# Fitting a minibinder to a DUF4878 domain-containing protein

The target, a DUF4878 domain-containing protein from Clostridium tyrobutyricum: MKGFDILIKNKKYILFVTIFIFTFVFTSCNKNTQNSNIDRNEIYTIVKESFLTQSGYSNEISKHMSEAVFNNINVYKVYSLNDKQYKKPVKINLDLKQKSQETKNGTTYENMIYSITIKDSQNKTISGSCDVPVKFTIQAANDTWYITNKEEPA

The starting binder, an 82-residue helical design: SLEEELEALKEKLKKKFRYFFRGQHKNASPADKEIAEENFAILKEIEDNVDSFTEEDYEEAIEAVKEMLVIIEKILAKAAAQ

Binder helices 1 and 2 lie against the target's K124–V132 stretch, mostly strand, while helix 1 also reaches target V78, Y79, Y86 and the C-terminal tail around E152. Every structure and outcome here comes from computational prediction, not from measurement.

## Helix 1 and the target strand

What does R18H do in helix 1, where the arginine rests against target V132? It scores far above the starting design and becomes the current lead. H18 keeps that contact and hydrogen-bonds to target S129 and E152, while binder R22 turns from target Y114 and E152 toward N72. A compact side chain probably fits here better than a long arginine.

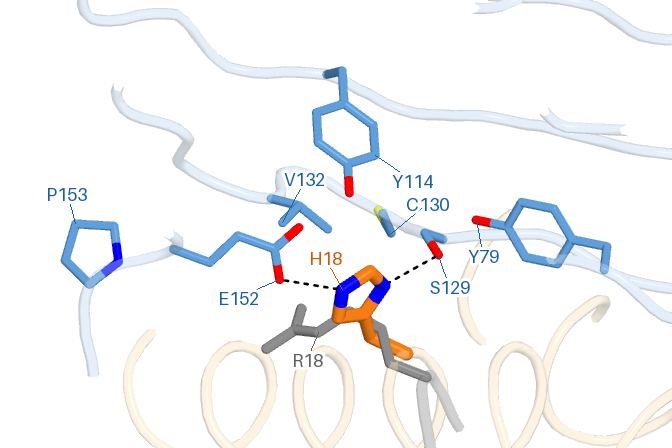
R18H (old side chain gray, new orange) with target S129, V132 and E152 (blue). Dashes in these pictures mark polar contacts in a single prediction; the text follows the consensus of the predictions, so the two can differ.

What about F21Y, on the ring lying against target Y79 and S127? The result is level, so F21 stays. Tyrosine keeps both contacts and hydrogen-bonds to the backbone of target I126, perhaps just repaying the cost of burying its hydroxyl.

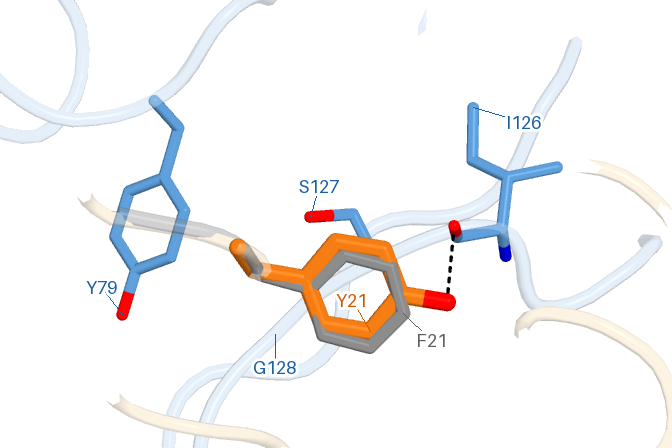
F21Y with target Y79, I126 and S127.

How does L2K+H18R+K33R fare, with L2 off the interface, H18 bonded to target S129 and E152, and K33 paired with target D83? It is a large predicted loss. R18 gives up both hydrogen bonds, R33 bonds to target Q85 instead, and K2 stays clear. The first round points to the returning arginine, though the other substitutions may contribute.

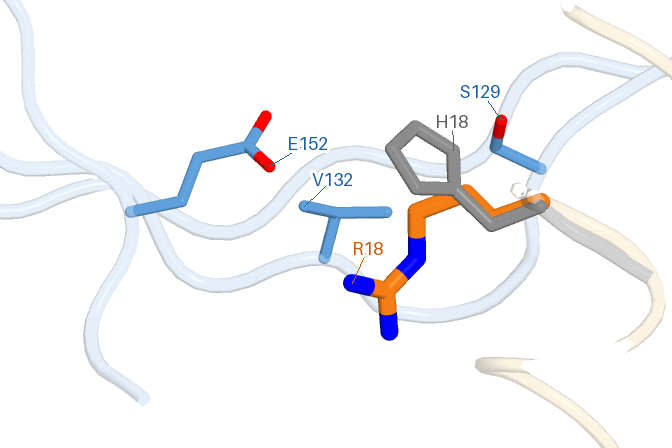
H18R with target S129, V132 and E152.

Does K15R matter, where the lysine hydrogen-bonds to the backbone of target A154? It scores about even with the current lead and is set aside. Arginine leans on target P153 instead, apparently an equal trade at the rim.

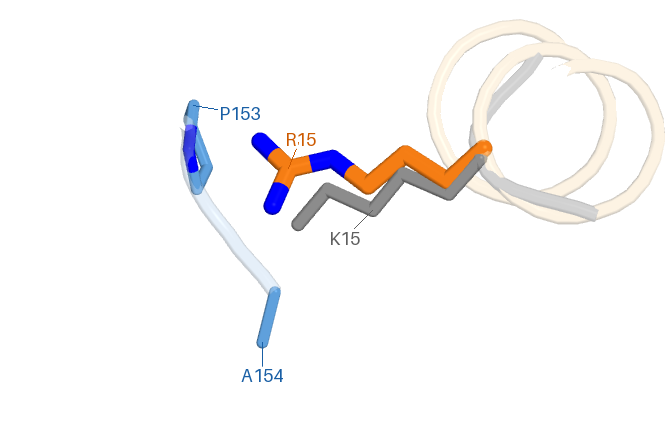
K15R with target P153 and A154.

## Helix 2 and the loop at target Y86

What follows from H18Y+E37I+E47L, given that H18 bridges target S129 and E152, E37 bonds to target Y86, and E47 lies near target D131? The variant underperforms in silico. Y18 keeps the bond to E152 but loses S129, while I37 and L47 simply pack against target I126 and C130. Tyrosine may be too bulky, but its effect is not isolated.

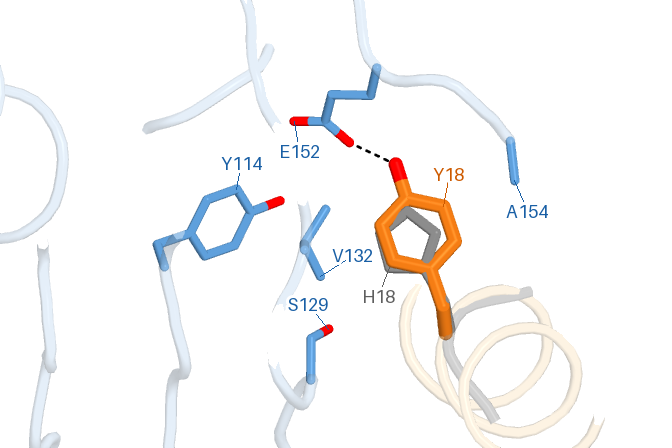
H18Y with target S129, V132 and E152.

And K15L+E37N+K44I, replacing residues that hydrogen-bond to target A154, Y86 and T117, respectively? Little changes, and the current lead stands. All those bonds disappear, although N37 still touches target I126. They seem dispensable, or are offset as binder F40 settles against target C130.

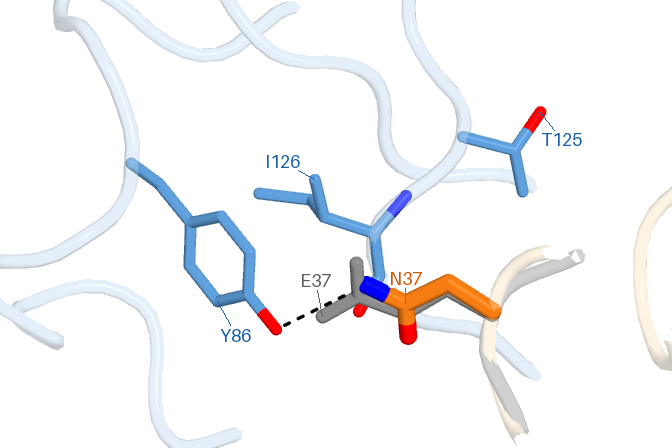
E37N with target Y86, T125 and I126.

What happens with H25K+K33Q+E37G, where H25 and E37 bond to target Y86 and K33 pairs with target D83? This is a predicted gain, and all three substitutions carry forward. K25 keeps a bond to Y86, while Q33 and G37 only graze the target. Less bulk on helix 2 may let the binder reseat, but no single change can be credited.

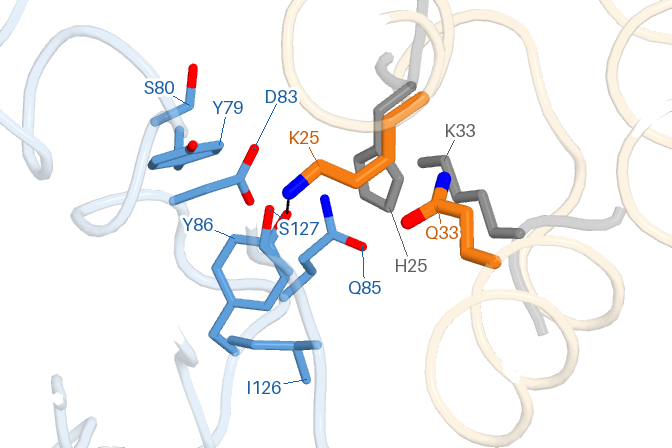
H25K+K33Q with target D83, Q85 and Y86.

## Around target G128, C130 and D131

How does G23H+L43M+E47N compare, when G23 has no steady partner, L43 skims target C130, and E47 sits near the like charge of target D131? It outperforms the current lead in silico and replaces it. M43 packs against C130, N47 hydrogen-bonds to D131, and H23 brushes target A154. Binder R22 also regains its salt bridge to target E152. Exchanging repulsion for a hydrogen bond plausibly helps, as may methionine's flexible reach.

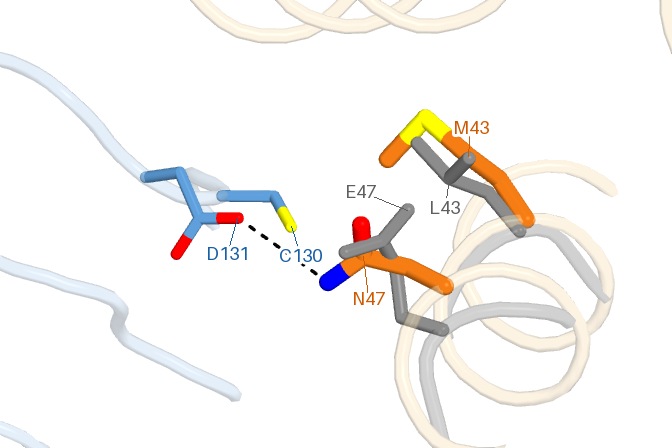
L43M+E47N with target C130 and D131.

What comes of F21Y+F40I+E67L, with F21 and F40 meeting at target G128 and E67 only grazing target G3? The design scores far below the current lead. Y21 loses G128, I40 keeps it but loses target S129 and C130, and L67 has no partner. Binder K44 and N47 also lift off C130. Since F21Y alone is neutral earlier, losing F40's broad ring is the likelier cause.

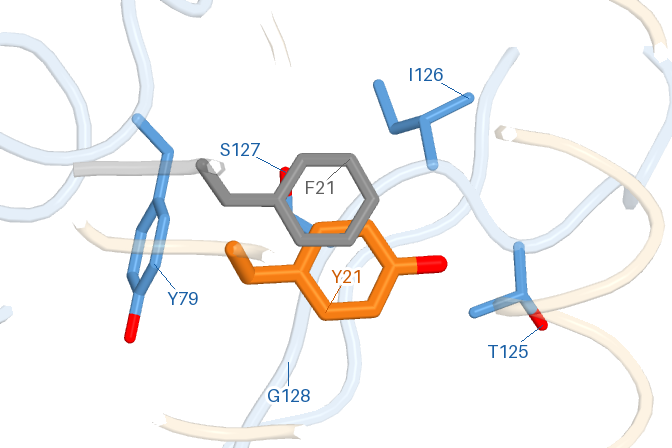
F21Y with target Y79, I126, S127 and G128.

## The rim and the target's N-terminal region

Does A41P+D57E+A61S register, when A41 just reaches target T125 and the two helix 3 residues lack steady contacts? The round is a draw, and nothing is kept. P41 still skims T125, and E57 and S61 remain unengaged. Proline often disrupts helices, yet appears tolerated in this model.

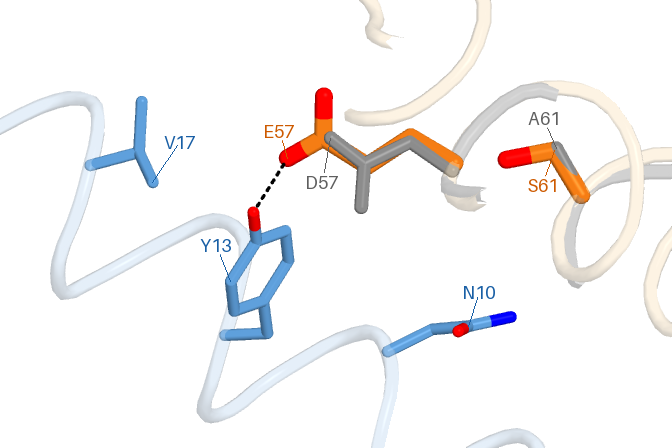
D57E+A61S with target N10, Y13 and V17.

What does E45F do to a helix 2 position resting on target I8? There is no clear predicted change, so E45 remains. Phenylalanine finds no lasting partner, suggesting that this peripheral contact contributes little.

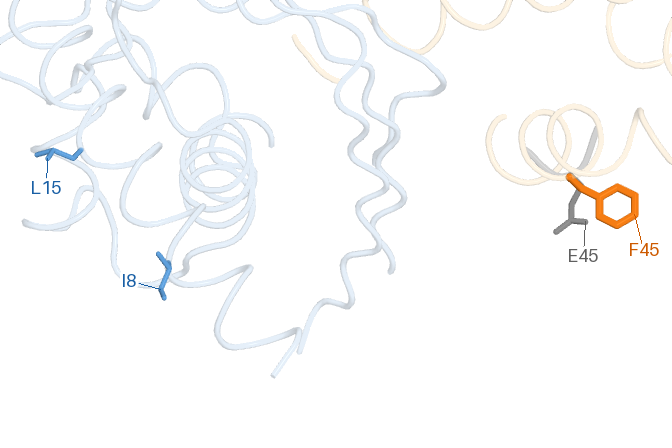
E45F with target I8 and L15.

## From target Y79 across to the tail

Where does Y19H+K25D+M43K land, given that Y19 touches target A154, K25 bonds to target Y79, Y86 and S127, and M43 covers target C130? It scores below the current lead. H19 leaves the tail, D25 loses the hydrogen bonds, and K43 scarcely reaches C130. Aspartate is short and cannot donate to a backbone carbonyl, which may explain part of the loss.

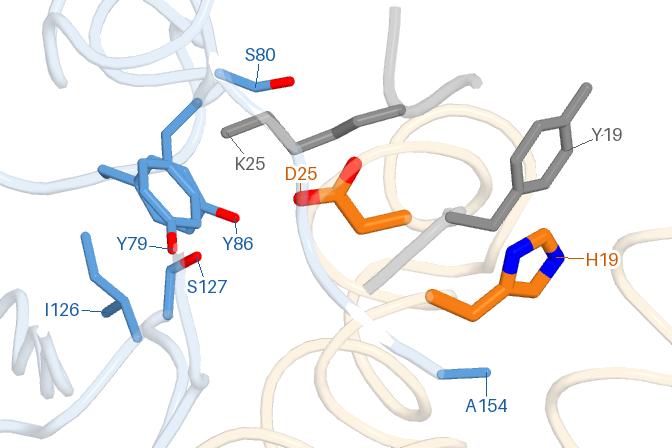
Y19H+K25D with target Y79, Y86, S127 and A154.

How about R22Y+N39M+I42W, where R22 engages target N72, Y114 and E152, N39 is free, and I42 touches target F4? A predicted loss follows. Y22 keeps N72 and bonds to target K150, but loses Y114 and the E152 salt bridge. W42 moves to target L7 and Y13, and M39 stays free. The missing positive charge is a plausible, unisolated cause.

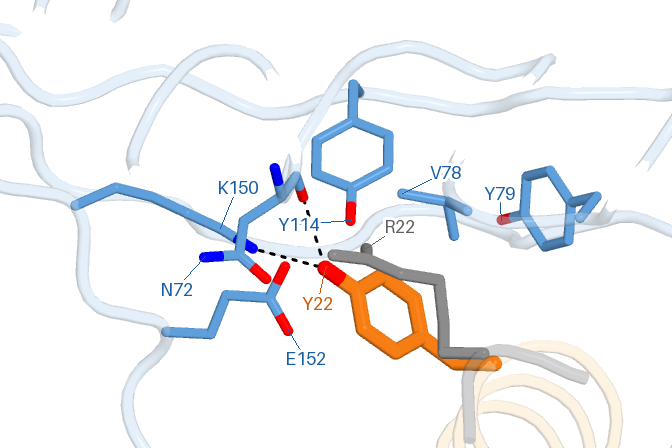
R22Y with target N72, Y114, K150 and E152.

What is the effect of Q33R+K44R+I71V, with Q33 near target Q85, K44 on target C130, and I71 off the interface? It roughly ties the current lead and is not adopted. R33 bonds to Q85 and R44 to target T117, while V71 stays clear. Competition from water may leave such rim bonds worth little.

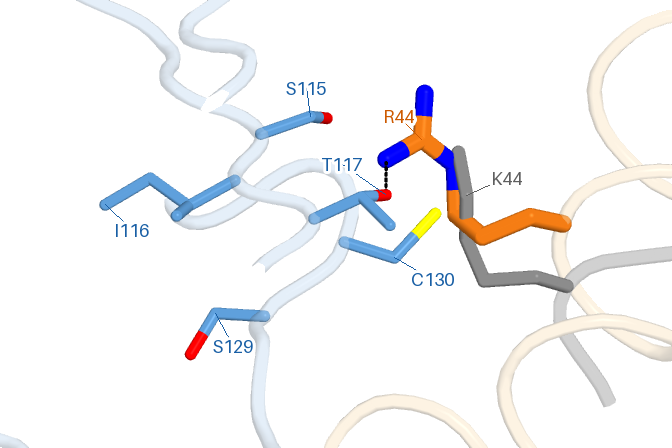
K44R with target T117 and C130.

And H18I+Y19W+K26Q, where H18 bonds to target S129, E152 and P153, Y19 touches target A154, and K26 brushes target S80? The outcome is about even, leaving the current lead in place. I18 touches only target V132, and W19 and Q26 have no steady partners. This suggests that fit at position 18 matters more than histidine's hydrogen bonds, though the other substitutions could compensate.

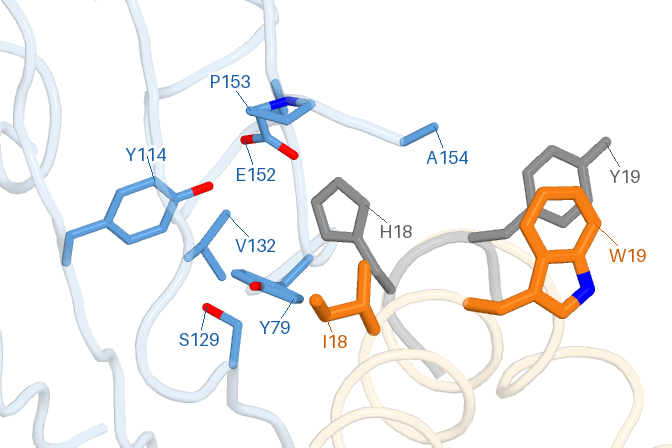
H18I+Y19W with target S129, V132, E152 and A154.

## The central patch and the outer faces

What does H18I+F21T+F40T do, replacing three rings that line the target strand between I126 and V132? It underperforms by a wide margin in silico, and the binder cannot be reliably placed. With H18I tolerated in the previous round, the likely problem is that small threonines cannot cover the surface the phenylalanines do.

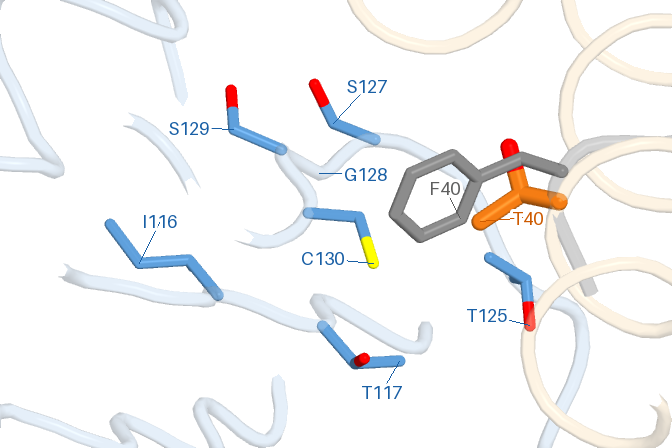
F40T with target G128, S129 and C130.

How does I35R+D57S+E60Q fare, when I35 and D57 lack steady target contacts and E60 only skims target I6? The predicted loss is large, with no dependable model of the complex. The contacts do not explain it, though a disturbance of the binder's own fold is possible.

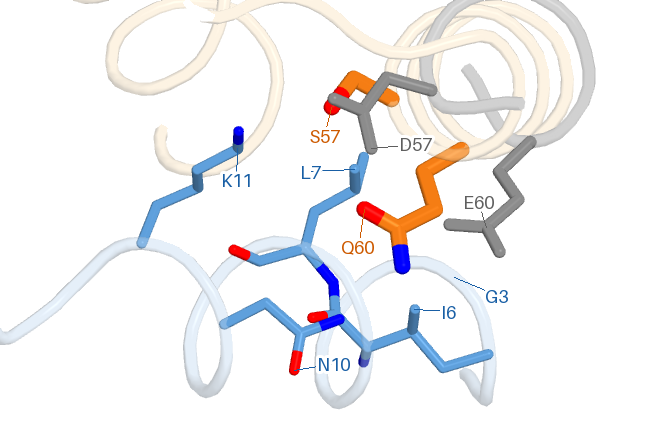
D57S+E60Q with target G3, I6 and N10.

What about F21H+R22Q+F40D, where both phenylalanines lie on the target strand and R22 pairs with target E152? It scores far below the current lead, and its placement is uncertain. Making the hydrophobic patch polar while removing the salt bridge probably costs too much, but the individual shares are unknown.

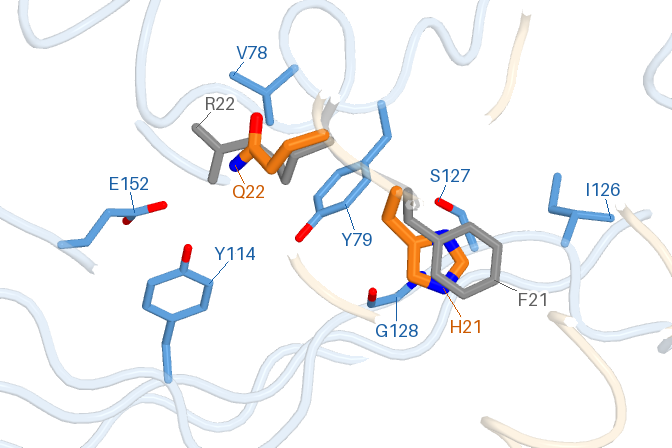
F21H+R22Q with target Y79, Y114, I126 and E152.

## The whole interface

The best design comes from the eighth round, carries R18H+G23H+H25K+K33Q+E37G+L43M+E47N, and scores far above the start with a confidently predicted interface.

Its sequence: SLEEELEALKEKLKKKFHYFFRHQKKNASPADQEIAGENFAIMKEINDNVDSFTEEDYEEAIEAVKEMLVIIEKILAKAAAQ

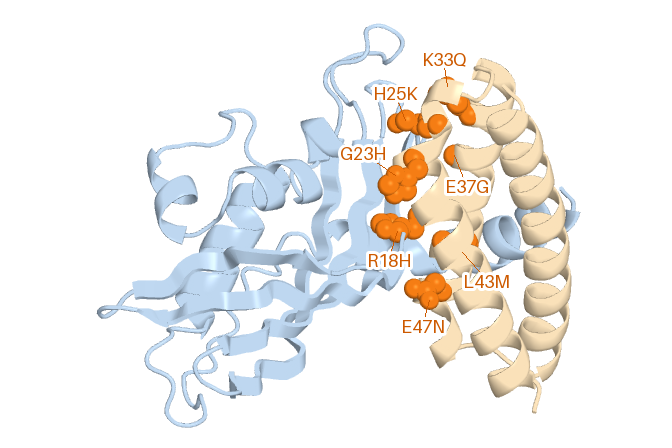
The final complex, with the target pale blue, the binder pale orange, and side chains that differ from the start as orange spheres.

The predictions favor aromatic rings at binder positions 21 and 40, covering target Y79 and the I126–C130 strand, where G128 leaves room for flat side chains. Position 18 prefers compact histidine to arginine, with isoleucine apparently tolerated. Long, positive donors suit position 22, toward target N72, Y114 and E152, and position 25, toward target Y79, Y86 and S127. Methionine at 43 and neutral asparagine at 47 are favored together beside target C130 and D131.

Extra hydrogen bonds at the rim bring little predicted benefit. Judging mostly from combined substitutions, the things to avoid are small or polar replacements for the two phenylalanines, loss of R22, and acidic residues at binder positions 25 and 47. Even positions with little target contact cannot be assumed free to change.